# Editing a minibinder against a plant acid phosphatase

An aspartate lay in an acidic loop of the target, an acid phosphatase from a flowering plant (Mesangiospermae), next to a patch of aromatic rings. A 76-residue helical minibinder was edited against this surface. All structures and outcomes were computed rather than measured.

Target sequence: MGRTWVFDVDETSLFNLPYFAKHGFGAEIFNPTLFYEWVDSAKGPALPATLMLYRKVISLGFKVVFLTGRTEAHRKGTEANLKWAGYPTWERLILRGASDSKSTAIAYKSNERKKLEEKYGYRIHGNIGDEWSDIIGTNIGNRTFKLPDPMYYVG

Starting binder: MKEEVREFVREAVKNKNYSALMREIIKLIKAKNKELSEVALEEAEKTYEESPDGGEYGDFLYIMIKFHRRLFRYLQ

Computed backbone of the complex, before any changes:
Amino acid sequence: MGRTWVFDVDETSLFNLPYFAKHGFGAEIFNPTLFYEWVDSAKGPALPATLMLYRKVISLGFKVVFLTGRTEAHRKGTEANLKWAGYPTWERLILRGASDSKSTAIAYKSNERKKLEEKYGYRIHGNIGDEWSDIIGTNIGNRTFKLPDPMYYVG
Amino acid sequence: MKEEVREFVREAVKNKNYSALMREIIKLIKAKNKELSEVALEEAEKTYEESPDGGEYGDFLYIMIKFHRRLFRYLQ
Repeated sequence: MGRTWVFDVDETSLFNLPYFAKHGFGAEIFNPTLFYEWVDSAKGPALPATLMLYRKVISLGFKVVFLTGRTEAHRKGTEANLKWAGYPTWERLILRGASDSKSTAIAYKSNERKKLEEKYGYRIHGNIGDEWSDIIGTNIGNRTFKLPDPMYYVG
Repeated sequence: MKEEVREFVREAVKNKNYSALMREIIKLIKAKNKELSEVALEEAEKTYEESPDGGEYGDFLYIMIKFHRRLFRYLQ
């Protein structure tokens, strides 16, 4: 059973600012060809806070899983970008397959996290980029403690 | 206020007018209105989840929402 942290890629581990700055910050009509060319260029910078967290969790002996809505066609570019941006190693890089091509990003990612725990036996200790939370600046040293309502068990 | 923003966002998402949606979000971010920016992004996600479009345009909306959350915090 592997203790793992799950990292989202787009806008979490890698920042697509150069693409968005060139394309009206989203106000321009979306052209998938241009976006995927940007993805395959492997020039996305790391988000500094995520890179710090990655280094910390690796140093503590956790496995890192990257889980992205990018499709399998972009595996090589994504791997190159992660390495270039400062993420040289990972336990798994999970990309969207053909069977997930029509799922929403949130539904797809939730299902893959469920598979990691139920089918593959990983224990997810941390999860960044999929909860709409402000993880930047959060105390990462207290992993077993969540800020729940008062009725929740804290192990 | 918040409900007026939610109504605008819901209509923009339902009509697939993502440019109008993003212009409103950019306007709120430029005004440094963190609360209404968050409301707009939350409503966009909620409306999308209620009637999901899983194709590449739906994925792009999701990435766009996350980009603006990160850009706003990065600029802080």

That aspartate, Asp8, shared its loop with Asp10 and Glu11, while the target's aromatic patch included Phe20, Phe25, Phe30 and Phe35. The binder's fourth helix ran across both. Each step edited the working design, meaning the best binder so far, and was judged against it.

## Step 1

Tyrosine went in place of Glu45, a third-helix residue that rested against target Trp132. Predicted affinity decreased sharply, and the edit was dropped. The variant could not be placed reliably on the target, so a poor fit for the bulky ring was only a possible explanation.

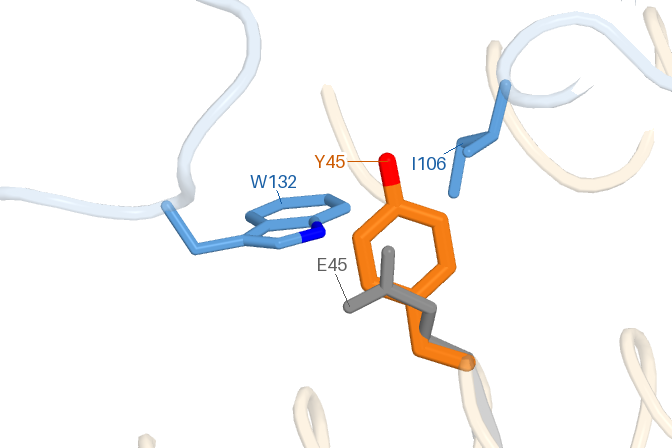
Tyrosine (new, orange) in place of Glu45 (old, gray), overlaid on the earlier pose with target Ile106 and Trp132 (blue). The close-ups each come from a single predicted structure, whose polar contacts are dashed; a bond that most other predictions lack is treated as absent in the text.

## Step 2

Glycine was put in place of Pro52, which touched target Thr104 from the loop before the fourth helix. The modelled interaction got much stronger, and this became the working design. Gly52 itself only grazed the target, but binder Gly54 and Ser19 gained hydrogen bonds to the backbones of target Lys102 and Ile29, respectively. Removing the rigid proline probably let the loop settle against the target.

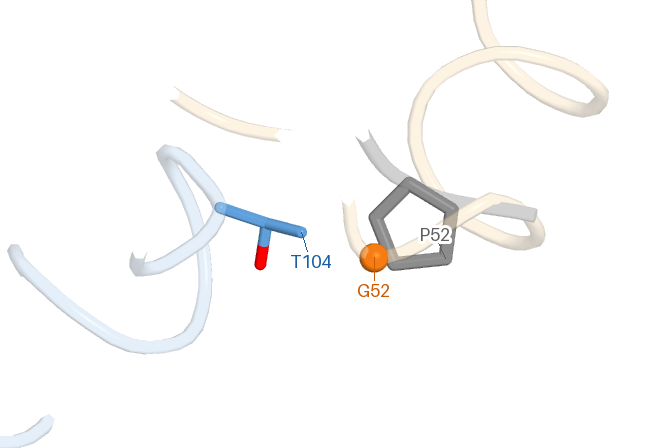
Glycine in place of Pro52, with target Thr104.

## Step 3

This step combined lysine in place of Glu45, now without a steady contact, and arginine in place of His68, which lay against target Phe25 and hydrogen-bonded to its backbone. The pair was predicted to bind worse and was discarded. Arg68 lost the hydrogen bond and only brushed Phe25, while Lys45 found no partner. Neither edit could be blamed alone.

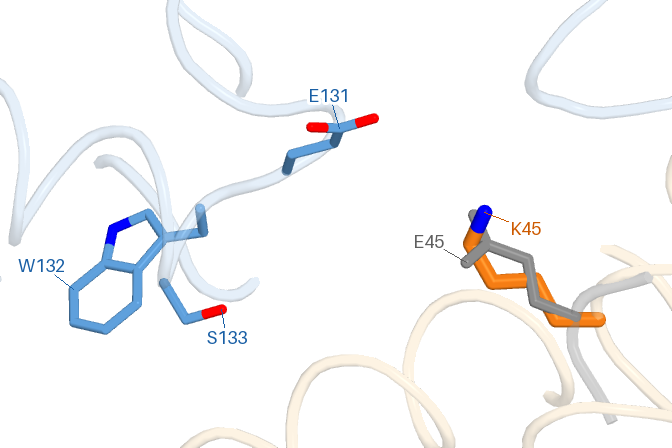
Lysine in place of Glu45, with target Glu131, Trp132 and Ser133.

## Step 4

Phenylalanine went in place of Tyr18, which skimmed target Gly26 from the second helix, and aspartate in place of the unengaged Glu45. Predicted affinity decreased, so neither was kept. Phe18 still skimmed Gly26, and Asp45 scarcely reached target Ile106. These contacts did not explain the loss.

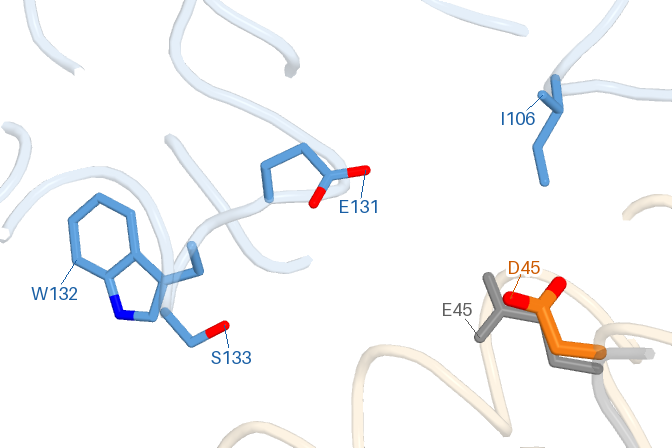
Aspartate in place of Glu45, with target Ile106, Glu131, Trp132 and Ser133.

## Step 5

At the start of the fourth helix, aspartate was tried in place of Glu56, which leaned on target Pro32. The modelled interaction was essentially unchanged, and the working design stood. The shorter side chain met target Tyr36 and hydrogen-bonded to it, apparently trading one contact for another of similar worth.

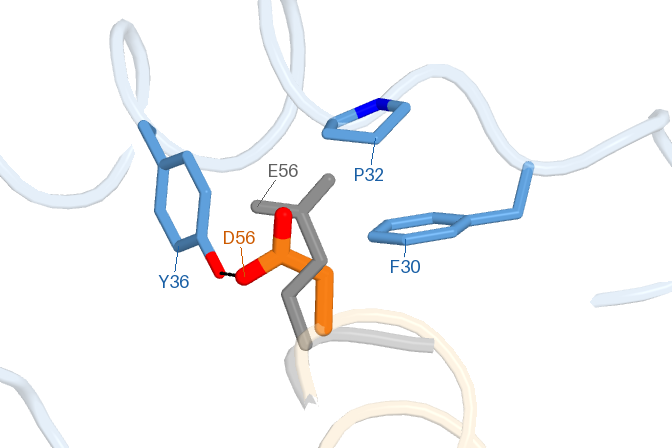
Aspartate in place of Glu56, with target Phe30, Pro32 and Tyr36.

## Step 6

Aspartate in place of Glu56, the neighbor of target Pro32, was now paired with glutamate in place of Arg73, which had no lasting target contact. This variant was predicted to bind better, and both edits were carried forward. Asp56 again bonded to target Tyr36, while Glu73 remained unengaged. Comparison with step 5 pointed to Glu73, alone or together with Asp56, although no contact explained the benefit.

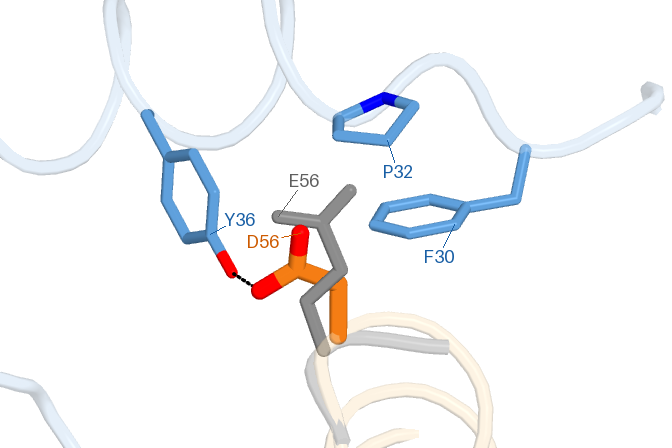
Aspartate in place of Glu56, beside target Phe30, Pro32 and Tyr36.

## Step 7

Glutamate went in place of Asp59, which formed a salt bridge from the fourth helix to target Arg96. The modelled interaction got weaker, so aspartate stayed. Glu59 kept the bridge and also touched target Gly69, but binder Tyr48 lost contact with target Ile106. The extra methylene may have nudged the binder out of position.

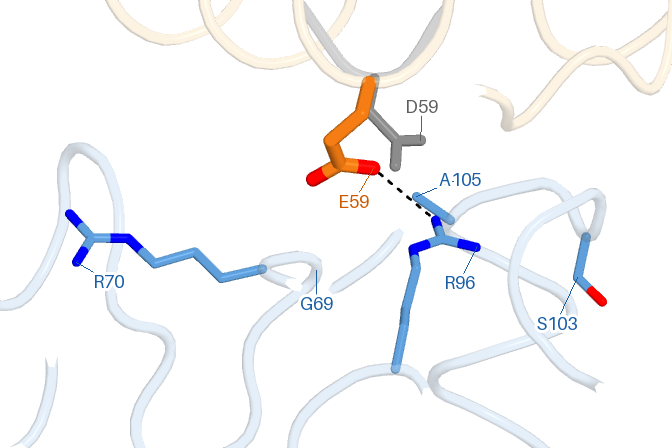
Glutamate in place of Asp59, with target Gly69, Arg70, Arg96, Ser103 and Ala105.

## Step 8

Aspartate was put in place of Lys66. From the fourth helix, this lysine formed a salt bridge with target Asp8, hydrogen-bonded to the backbone of Asp10 and touched Glu11. Predicted affinity decreased steeply, and the edit was rejected. No dependable binding pose emerged, plausibly because a carboxylate both forfeited the bridge and repelled the acidic loop.

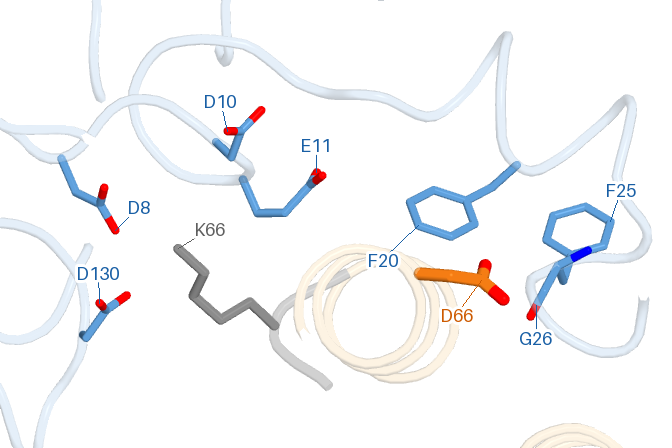
Aspartate in place of Lys66, overlaid on the earlier pose with target residues including Asp8, Asp10, Glu11 and Asp130.

## Step 9

Lysine went in place of Ile63, which nestled among target Asp10, Glu11, Phe20 and Phe35. The variant was predicted to bind worse and was set aside. Lys63 retained only Asp10 and Phe35, and binder Tyr48 slipped off target Thr104 and Ile106. Despite the nearby acids, this partly aromatic pocket seemed to prefer a nonpolar side chain.

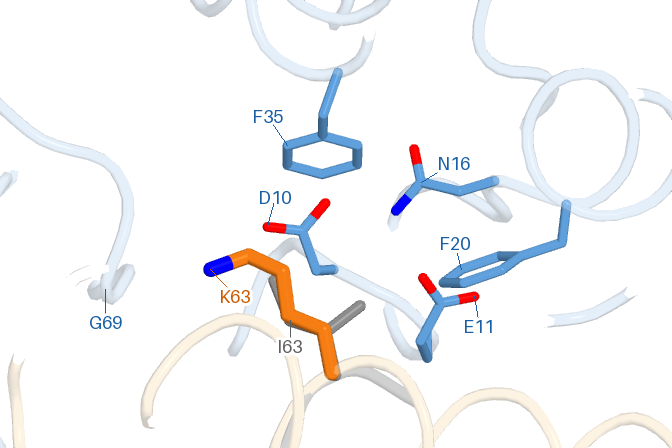
Lysine in place of Ile63, with target residues including Asp10, Glu11, Phe20 and Phe35.

## Step 10

In the binder's loop, arginine was tried in place of Gly54, whose backbone hydrogen-bonded to that of target Lys102. The modelled interaction got far weaker, and glycine was retained. Arg54 touched Lys102 without that bond, and binder Tyr48 lost its hold on target Thr104, Ala105 and Ile106. The loop probably needed glycine's small size or backbone freedom to seat the adjoining helix.

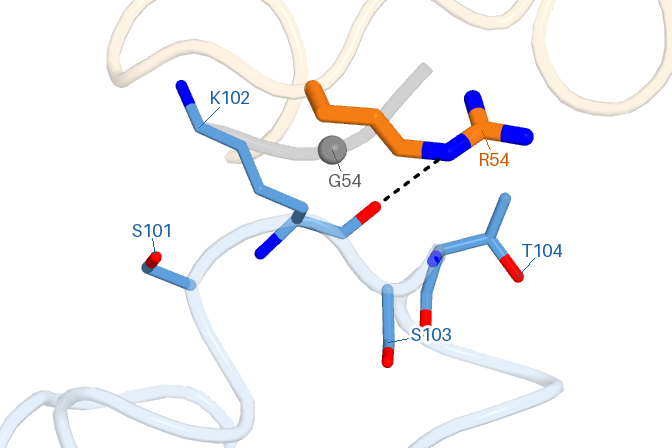
Arginine in place of Gly54, with target Ser101, Lys102, Ser103 and Thr104.

## Step 11

Leucine went in place of Ile26, which touched target Phe25, and valine in place of Ile63, which met target Asp10, Glu11, Phe20 and Phe35. Predicted affinity held about level, and neither edit was adopted. Leu26 still reached Phe25, while Val63 kept Asp10 and Phe20. The binder's loop lost backbone hydrogen bonds as contacts formed elsewhere. Preserving nonpolar character likely made the pair tolerable.

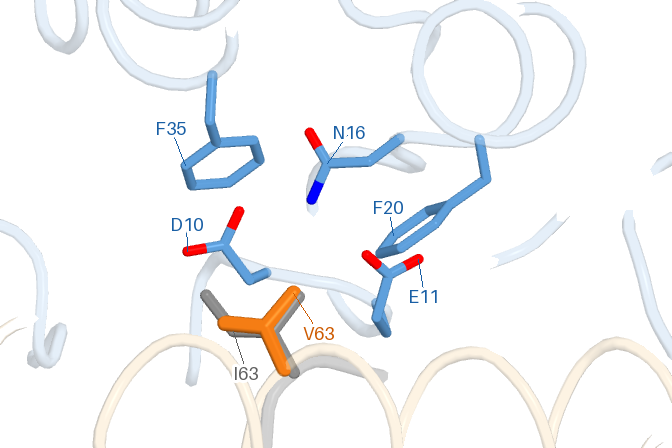
Valine in place of Ile63, with target Asp10, Glu11, Asn16, Phe20 and Phe35.

## Step 12

The third helix received leucine in place of Glu45 and tyrosine in place of Glu49, both of which then lay against target Ile106. The result was predicted to bind much worse and was dropped. Its position on the target was uncertain. The loss echoed step 1, which also removed the acid at position 45, but either edit could have been responsible.

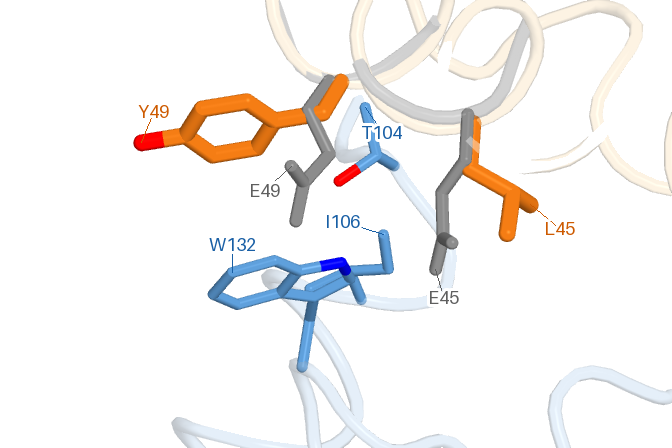
Tyrosine in place of Glu49 and leucine in place of Glu45, overlaid on the earlier pose with target Thr104, Ile106 and Trp132.

## Step 13

Tryptophan was put in place of Phe60, whose ring sat among target Tyr19, Phe20, Phe30 and Phe35. Predicted affinity decreased, so phenylalanine stayed. Trp60 kept Phe20 and Phe30 and reached target Gly26, but lost Tyr19 and Phe35. The larger indole apparently could not sit in this aromatic pocket as the phenyl ring had.

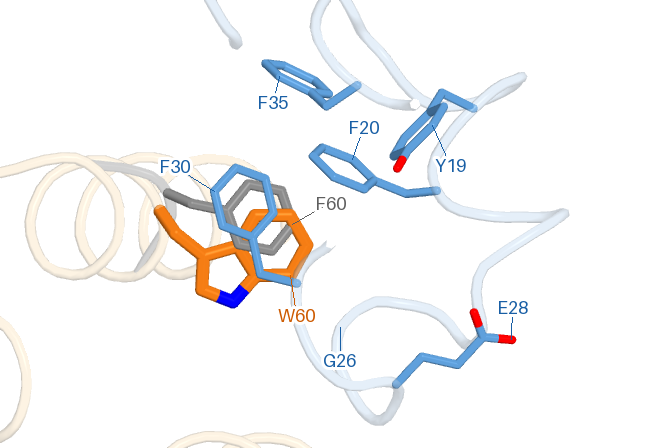
Tryptophan in place of Phe60, with target residues including Tyr19, Phe20, Phe30 and Phe35.

## Step 14

Leucine in place of Glu45, which touched target Ile106, came with isoleucine in place of Phe67, which contacted target Glu11, Phe15, Leu17, Phe20 and Phe25. The modelled interaction got much weaker, and both were discarded. There was no trustworthy pose to inspect. Isoleucine may have underfilled the ring's pocket, but Leu45 had also accompanied a large loss in step 12, leaving the cause unresolved.

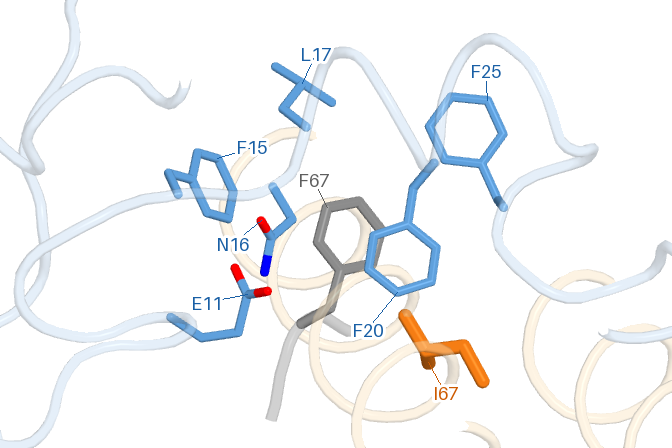
Isoleucine in place of Phe67, overlaid on the earlier pose with target residues including Phe15, Leu17, Phe20 and Phe25.

## Step 15

Methionine went in place of Lys66, the partner of target Asp8, Asp10 and Glu11, which also lay near the like charge of target Lys109. Predicted affinity decreased greatly, and lysine was retained. Met66 touched Glu11 but made neither the salt bridge nor the hydrogen bond. Together with step 8, this suggested that the ammonium group was worth far more than any repulsion from Lys109 cost.

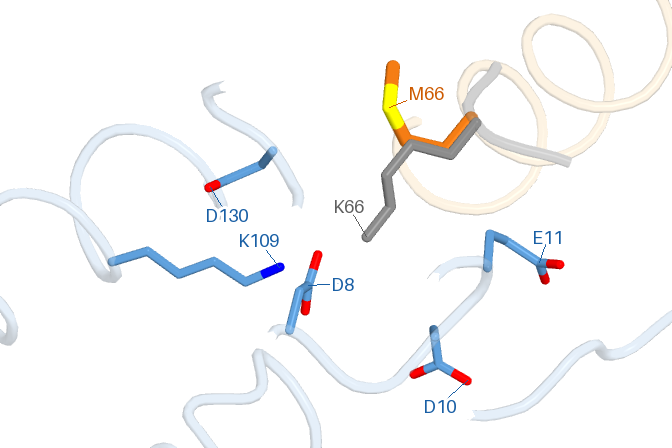
Methionine in place of Lys66, with target Asp8, Asp10, Glu11, Lys109 and Asp130.

## Step 16

Near the binder's C-terminus, phenylalanine was tried in place of Tyr74, which rested on target Phe15 and Leu47. The variant was predicted to bind better and became the working design. The ring now met target Pro150 instead. Shedding the hydroxyl may have suited these nonpolar surroundings, although binder Gly54 lost its hydrogen bond to target Lys102 in this model.

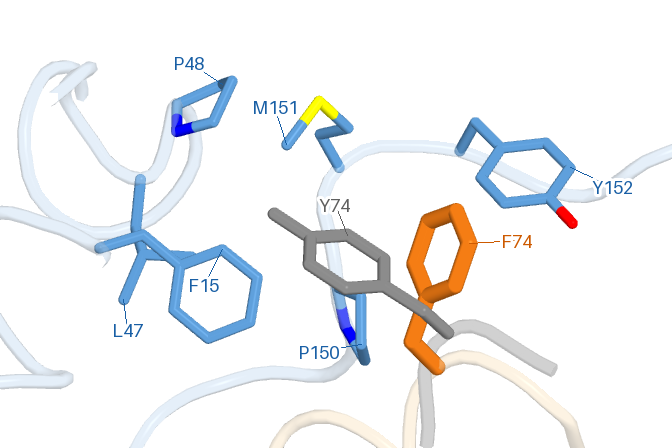
Phenylalanine in place of Tyr74, with target residues including Phe15, Leu47 and Pro150.

## Step 17

Aspartate went in place of Glu45, which touched target Ile106, and leucine in place of His68, which lay against target Phe25 and bonded to its backbone. Predicted affinity increased, and both edits were kept. Neither new residue held a steady contact, but binder Tyr18 gained target Phe30, and binder Met22 gained target Phe20 and Phe25. Closer packing of the second helix may have outweighed the lost contacts, though neither edit could be credited alone.

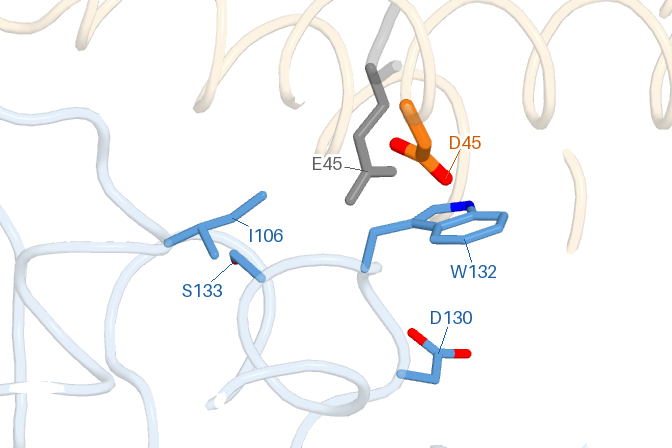
Aspartate in place of Glu45, with target Ile106, Asp130, Trp132 and Ser133.

## What the target wanted from a binder

The design from step 17 was the best overall, with a confidently modelled interface, and was predicted to bind far better than the start. It carried Asp45, Gly52, Asp56, Leu68, Glu73 and Phe74.

Final binder: MKEEVREFVREAVKNKNYSALMREIIKLIKAKNKELSEVALEEADKTYEESGDGGDYGDFLYIMIKFLRRLFEFLQ

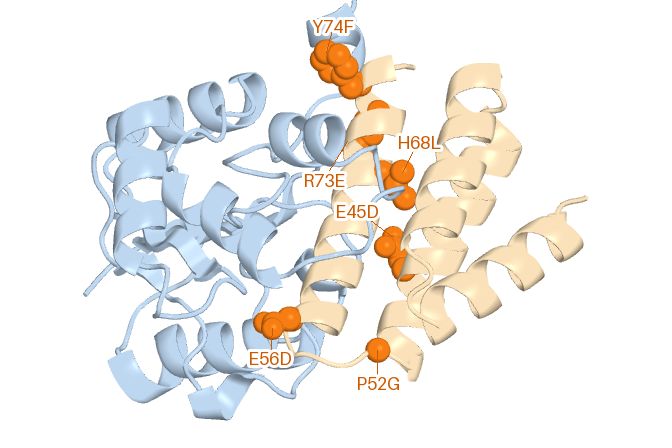
The final complex, with the target pale blue, the binder pale orange and side chains that differ from the start as orange spheres.

The predictions favored a fourth helix matched to the target in both charge and size. Its charged anchors were lysine at 66, facing target Asp8, and aspartate at 59, facing target Arg96. The aromatic patch was suited by phenylalanine at 60, a branched nonpolar residue at 63 and probably phenylalanine at 67, which was never edited alone. Glycines at 52 and 54 were favored in the loop that lay along target Ser101 to Ser103, with binder Tyr48 seated nearby.

Smaller predicted gains came with phenylalanine at 74, glutamate at 73 alongside Asp56, and Asp45 paired with Leu68. The predictions argued against removing the positive charge at 66, introducing one at 63, or enlarging the residues at 54, 59 and 60. They also leaned toward an acid at 45, since every variant without one fared worse, although only tyrosine was tested there alone.